Scientist: The target is a DUF2383 domain-containing protein from Streptomycetaceae.

Target sequence: MSGASEGRSGSAVKAPGRREGRTRRGWRLWGRKDRGGSDAVPTGVAASMVTSGGLLLAMVEDLRMRGDSGPEDVRPLADTFARHLAAKEATVRKVLERRGESVELVRRDRQEGELIQGILDRTLIGRHPEDTRLLTIDGALAQMYQYLFHERRDLVPALERAVPEDESRTLASAFEEANR

Starting minibinder: MSPERRERMARAFGRVLAYGNPKAEAEAVVREVEAEGDLEAAAIMRRSRGLPPLSPELQRRLDAQ

The predicted pose of the binder on its target:
């Protein structure tokens, strides 16, 4: 009987995702076939959220390159992040909460976003000694990076599973209007 | 930063976010971006993901642009 002699072939020969299923849904297919990658972002409201995240990270890099940022330099980032969170609340969080299966994810996403916004807001009003203000800014920037990658890791797949394409396009328009 | 540069960087970071977080996947994406010739985006991606910087050759090409 052949059972035991075939056990190793199962672990070595059936590399997951090497079959056609990976090519139909793989993000690598997008990267290889897109026109230089400019249109590689997800569609619908997920794309709107990721695009907004790209702007936030560009603003973070601008602050890091300056090296001597003060409260007024942080204000554009804080304002843009507030709009990003408001747009997410009105669209992404609302639709995922209605589905019921992502409630804990949405709760954590809201709490983490509020924490980061709070740090940025305290920096704006200058409640820290000047020496520690720069350290607070660096901390908030690092948290912003992680937050936006958590959106990509968790919220984007949740949206793709939960939201039909037509509704996603409608939510994208609503997101973009709220983020204006 | 100029509005045009901010927009380019925003698109580059949007690509980084779109392609996800695992370091191995980030490096594969960055290599494709480099092959496409978008060296500014590739440099930004390498720094933001903690990857090695552009090669000296690629950095010289970026600096010449």
């Amino acid at each position: 009987m052949s059972g035991a002699s075939e056990g190793r072939s199962g672990s070595a020969v059936k590399a997951p995702g090497r079959r056609e299923g990976r090519t139909r849904r793989g993000w690598r297919l997008w990267g290889r076939k897109d026109r230089g990658g400019s249109d590689a972002v997800p569609t619908g409201v997920a794309a709107s959220m990721v695009t907004s995240g790209g702007l936030l990270l560009a603003m973070v890099e601008d602050l890091r390159m300056r090296g001597d940022s003060g409260p007024e330099d942080v204000r554009p980032l804080a304002d843009t992040f507030a709009r990003h969170l408001a747009a997410k609340e009105a669209t992404v969080r609302k639709v995922l909460e209605r589905r019921g299966e992502s409630v804990e994810l949405v709760r954590r996403d809201r709490q983490e976003g509020e924490l980061i916004q709070g740090i940025l807001d305290r920096t704006l009003i200058g409640r820290h000694p000047e020496d520690t203000r720069l350290l607070t800014i660096d901390g908030a920037l690092a948290q912003m990076y992680q937050y936006l990658f958590h959106e990509r890791r968790d919220l984007v797949p949740a949206l793709e599973r939960a939201v039909p394409e037509d509704e996603s396009r409608t939510l994208a328009s609503a997101f973009e209007e709220a983020n204006r | 930063m100029s509005p045009e540069r901010r927009e380019r960087m925003a698109r580059a970071f949007g690509r980084v976010l779109a392609y996800g977080n695992p370091k191995a996947e980030a490096e594969a994406v960055v290599r494709e971006v480099e092959a496409e010739g978008d060296l500014e985006a590739a440099a930004i991606m390498r720094r933001s993901r903690g990857l090695p910087p552009l090669s000296p050759e690629l950095q010289r090409r970026l600096d010449a642009q």

Colleague: All the structures and binding outcomes here are computational predictions, and none has been measured.

Scientist: What happens with Arg49 to Met? That arginine, in the binder's third helix, rests against the target's Phe149.

Colleague: It is predicted to boost binding greatly, and the variant becomes the running best. Met49 has no stable contact, but the binder repositions: its Ile44 meets the target's Glu61 and Met65, and its Met1 backbone hydrogen-bonds to Asp62. The benefit may come from this new seating.

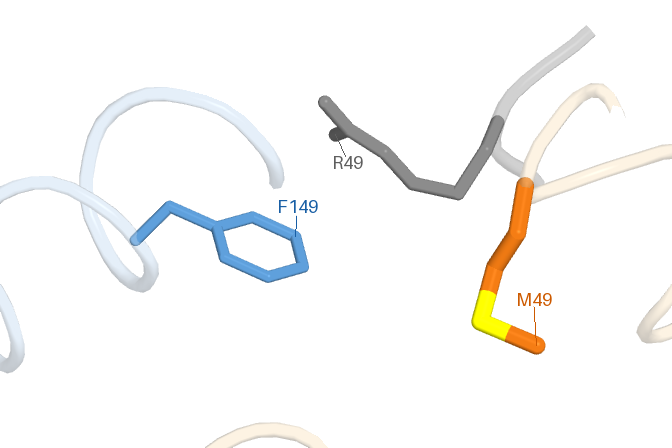
Arg49 to Met near the target's Phe149, with the old side chain gray, the new one orange and target residues blue. The close-ups each come from a single predicted structure, whose polar contacts are dashed; the description keeps to bonds found in a majority of the models.

Scientist: And Met45 to Ile, in the same helix? That methionine makes no consistent contact with the target.

Colleague: Predicted affinity falls. Ile45 makes none either, though the binder shifts and its Met49 reaches the target's Phe149. The contacts don't explain the loss.

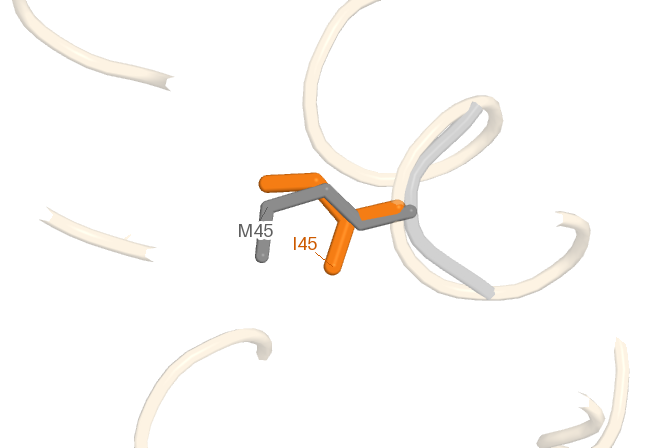
Met45 to Ile, with no target residue close enough to draw.

Scientist: What about Phe13 to Leu? The ring, on the binder's first helix, lies against the target's Gly54, Leu57, Ala58 and Glu61.

Colleague: The variant underperforms badly in silico, and the binder can't be placed reliably. Glycine and alanine leave room on a helix surface, which a broad ring probably fills better than leucine can.

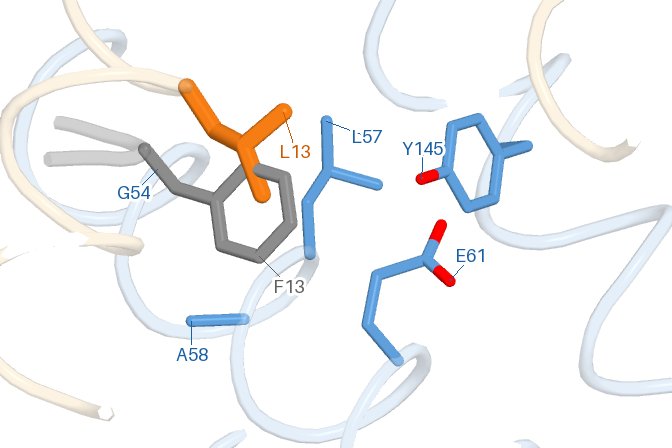
Phe13 to Leu beside the target's Gly54, Leu57, Ala58, Glu61 and Tyr145.

Scientist: In the binder's third helix, Ser48 touches the target's Glu61 and hydrogen-bonds to Tyr145. How does Ser48 to Ala fare?

Colleague: Predicted affinity rises, so the edit joins Met49 in the running best. Ala48 still touches Glu61 but gives up the hydrogen bond. Alanine favors helices and has no hydroxyl to strip of water, which may outweigh that loss.

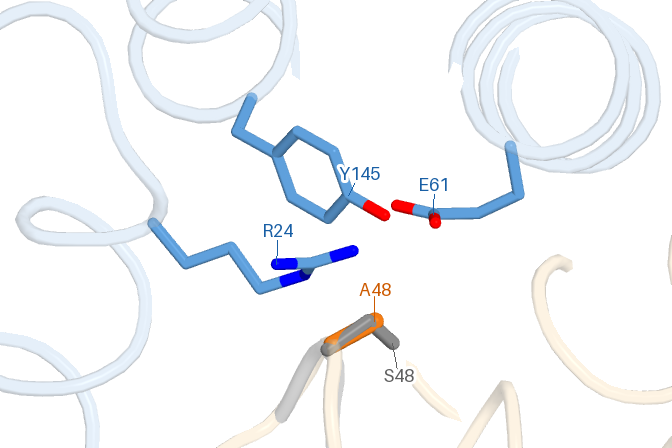
Ser48 to Ala with the target's Arg24, Glu61 and Tyr145.

Scientist: And Tyr19 to Val? The tyrosine ends the binder's first helix and leans on the target's Val41.

Colleague: That is predicted to diminish binding. The binder moves, and Val19 only grazes the target's Arg152. Valine may be too short to replace the ring against Val41.

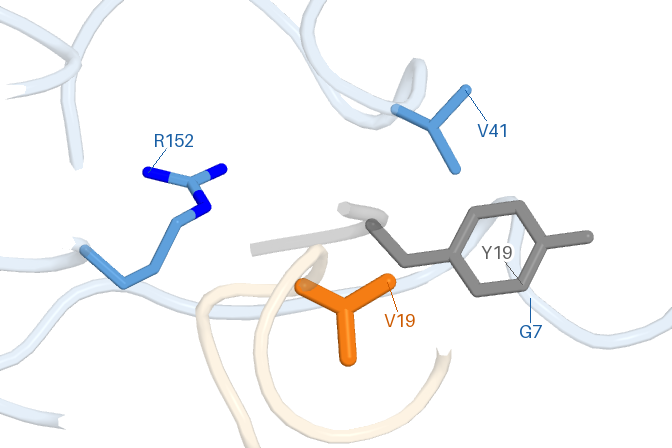
Tyr19 to Val with the target's Gly7, Val41 and Arg152.

Scientist: What does Glu25 to Pro do? The glutamate sits in the binder's second helix, without a lasting target contact.

Colleague: It underperforms the running best in silico. Pro25 has no lasting contact either, while the binder shifts and its Val16 meets the target's Phe149. Proline restricts the backbone, so the effect could be indirect.

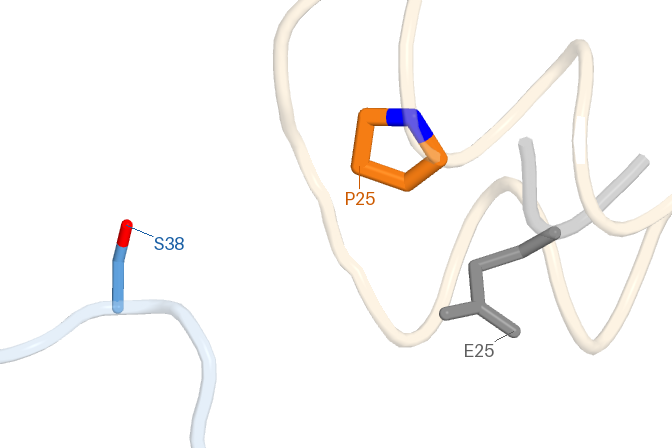
Glu25 to Pro near the target's Ser38.

Scientist: Back at the binder's tyrosine that touches the target's Val41, what about Tyr19 to Trp?

Colleague: Predicted affinity falls sharply. Trp19 merely brushes the target's Trp30 and Arg152, and the binder resettles with its Val16 against Phe149. Since smaller and larger replacements both lose Val41, tyrosine's particular shape seems to matter.

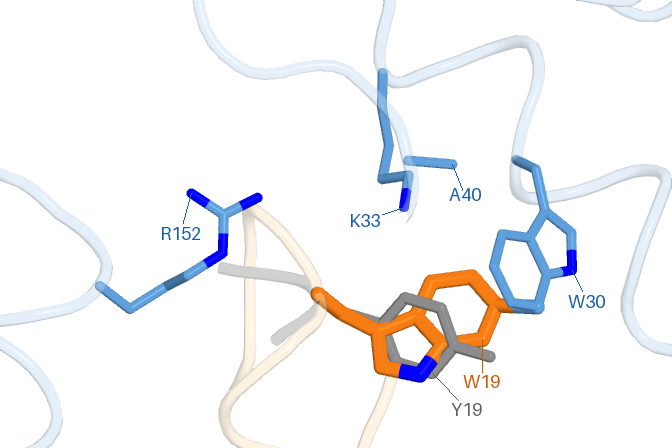
Tyr19 to Trp with the target's Trp30, Lys33, Ala40 and Arg152.

Scientist: Arg6, in the binder's first helix, forms a salt bridge with the target's Asp62. What happens with Arg6 to Gly?

Colleague: The edit is predicted to diminish binding greatly. The binder shifts, leaving Gly6 scarcely in reach of the target's Ala58. Glycine removes the charge pair and tends to loosen helices, and either could contribute.

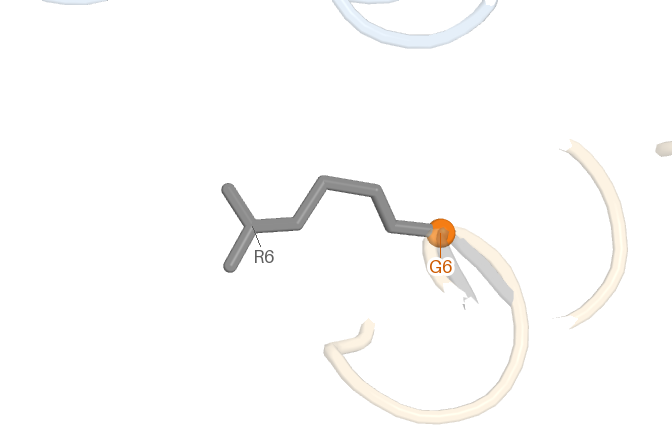
Arg6 to Gly, with no target residue near enough to show.

Scientist: And Gly14 to Tyr, further along that helix? The glycine just skims the target's Val50 and Gly54.

Colleague: This variant underperforms by a wide margin in silico. Tyr14 packs against the target's Val50 and Thr51, and in the altered pose the binder's Arg6 touches Leu55 while its Arg47 pairs with Glu61. Despite those additions, the bulky ring probably keeps the helix from settling closely.

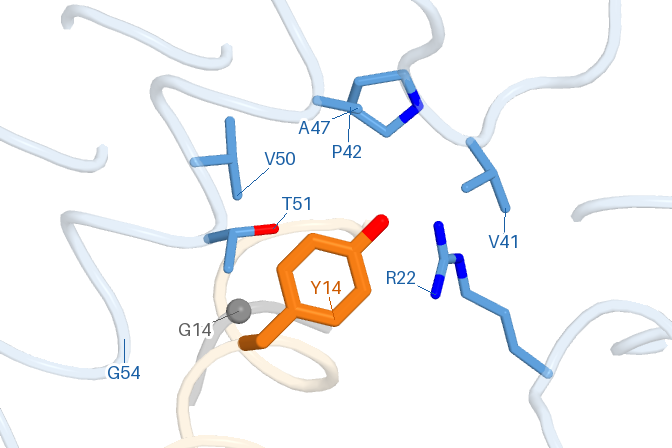
Gly14 to Tyr with target residues including Val41, Val50, Thr51 and Gly54.

Scientist: In the running best, the binder's Met49 now rests on the target's Trp27. How about Met49 to Phe?

Colleague: Predicted affinity falls steeply. The binder moves, and Phe49 makes only glancing contact with the target's Phe149. A flexible, uncharged chain may fit here more easily than either a rigid ring or the original arginine.

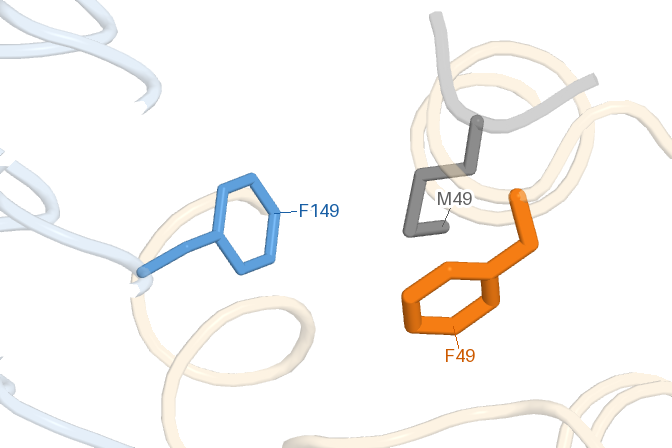
Met49 to Phe near the target's Phe149.

Scientist: What about Ala18 to Pro, late in the binder's first helix? The alanine's backbone hydrogen-bonds to the target's Arg152.

Colleague: It is predicted to diminish binding severely, and no dependable pose emerges. Proline lacks the amide hydrogen that a helix uses, so it may distort the turn that presents the backbone to Arg152.

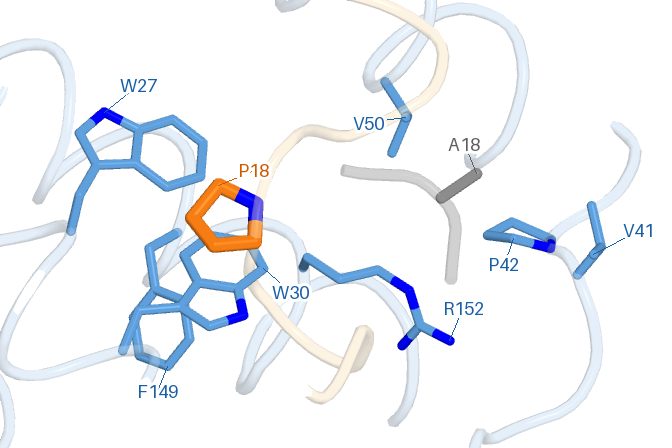
Ala18 to Pro, laid onto the earlier pose, with target residues including Val41, Phe149 and Arg152.

Scientist: And Met1 to Leu, at the binder's tip? Met1 packs against the target's Asp62 and hydrogen-bonds to it through the backbone.

Colleague: The variant heavily underperforms in silico. Leu1 keeps both interactions and adds the target's Met65. The pose changes too, with the binder's Tyr19 backbone bonding to Arg152 and its Met49 touching Phe149. These contacts offer no clear reason for the drop.

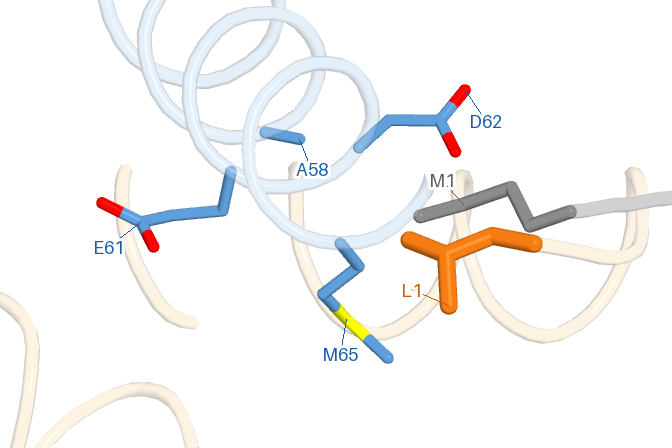
Met1 to Leu with the target's Ala58, Glu61, Asp62 and Met65.

Scientist: Pro22, in the loop after the binder's first helix, sits against the target's Trp30. What does Pro22 to Arg do?

Colleague: It is predicted to boost binding, and this variant becomes the running best. Arg22 itself only brushes the target's Trp30 and Asp39. However, the binder's Asn21 and Lys23 now pack on Trp30, and Asn21 also reaches Phe149. Removing proline may free the loop to settle around the tryptophan.

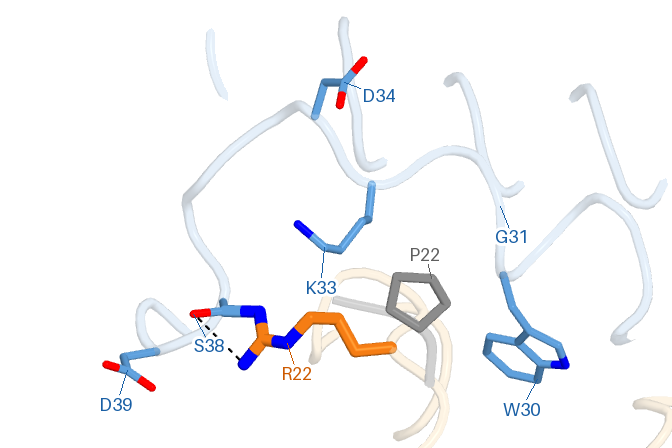
Pro22 to Arg with target residues including Trp30, Asp34 and Asp39.

Scientist: And Ala48 to Val, where the binder's alanine touches the target's Glu61?

Colleague: Predicted affinity falls a long way. Val48 touches both Glu61 and Tyr145 on the target. The binder's Leu17 backbone bonds to Arg152 and its Arg47 pairs with Glu61, but its Lys23 loses Trp30. Valine is branched near the backbone and less suited to helices, so it may crowd a spot that alanine fits.

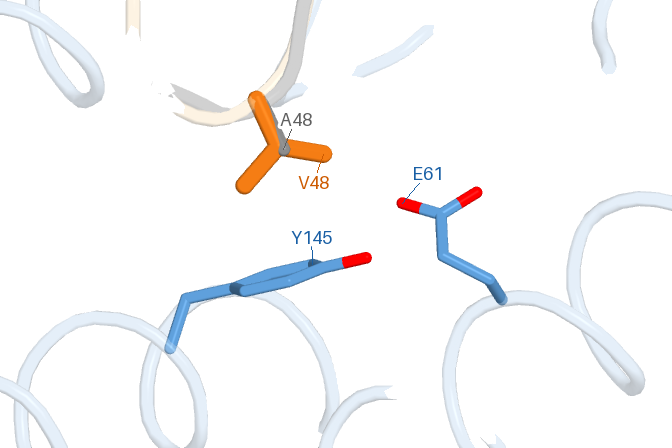
Ala48 to Val with the target's Glu61 and Tyr145.

Scientist: What about Lys23 to Ala? That lysine starts the binder's second helix and lies against the target's Trp30.

Colleague: Predicted affinity is essentially unchanged, so the running best keeps lysine. Ala23 forms a backbone-to-backbone hydrogen bond with Trp30, and the binder's Val16 meets Trp27. Meanwhile the binder's Asn21 and Ala26 lose their packing on Trp30, and its Met49 loses a backbone bond to it. The gains and losses may cancel.

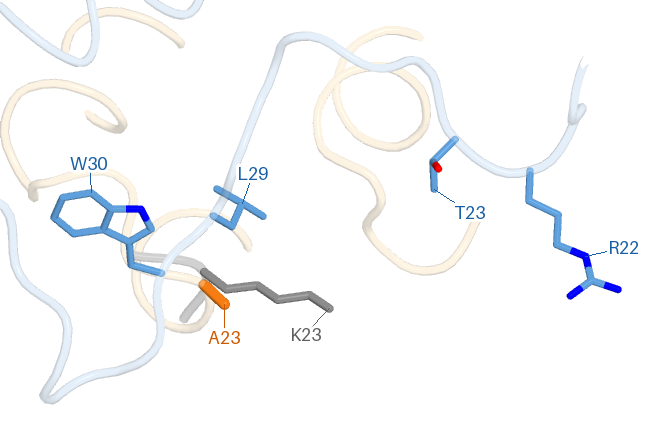
Lys23 to Ala with the target's Arg22, Thr23, Leu29 and Trp30.

Scientist: Which design comes out best overall?

Colleague: The one combining Arg49 to Met, Ser48 to Ala and Pro22 to Arg. It far outperforms the starting design in silico, and its interface is predicted with confidence.

Final sequence: MSPERRERMARAFGRVLAYGNRKAEAEAVVREVEAEGDLEAAAIMRRAMGLPPLSPELQRRLDAQ

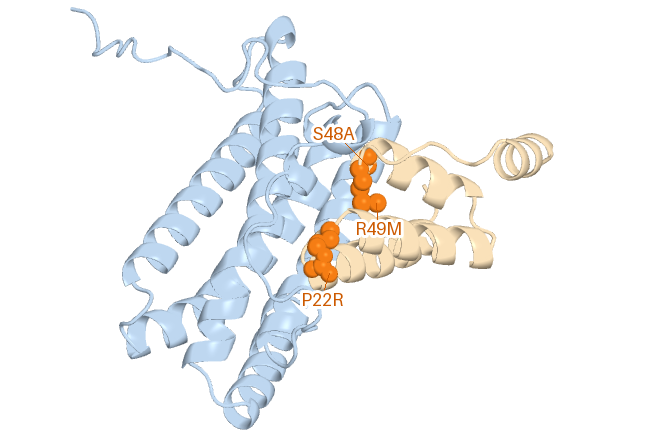
The whole final complex, with the target pale blue, the binder pale orange and side chains that differ from the start as orange spheres.

Scientist: So what does this target want from a binder?

Colleague: The predictions favor a closely seated first helix. The binder's Phe13 supplies an aromatic ring against the target's Gly54, Leu57, Ala58 and Glu61, and its Leu17 adds hydrophobic packing on Gly53, Leu57, Leu148 and Phe149. At one end, the binder's Met1 and positively charged Arg6 engage the target's Asp62. At the other, its Ala18 backbone bonds to Arg152 and its Tyr19 covers Val41.

On the binder's third helix, they favor a small alanine at 48, beside Ile44 and facing the target's Glu61, and a flexible methionine at 49. That methionine joins the binder's Asn21, Lys23 and Ala26 around the target's Trp30, with arginine preferred to proline at 22 and alanine tolerated at 23.

The predictions argue against extra bulk at binder positions 14 and 48, phenylalanine at 49, proline at 18 or 25, and glycine at 6. Even conservative swaps at 1, 13, 19 and 45 lower predicted affinity. Added contacts alone are a poor guide, since several variants gain them and still underperform in silico.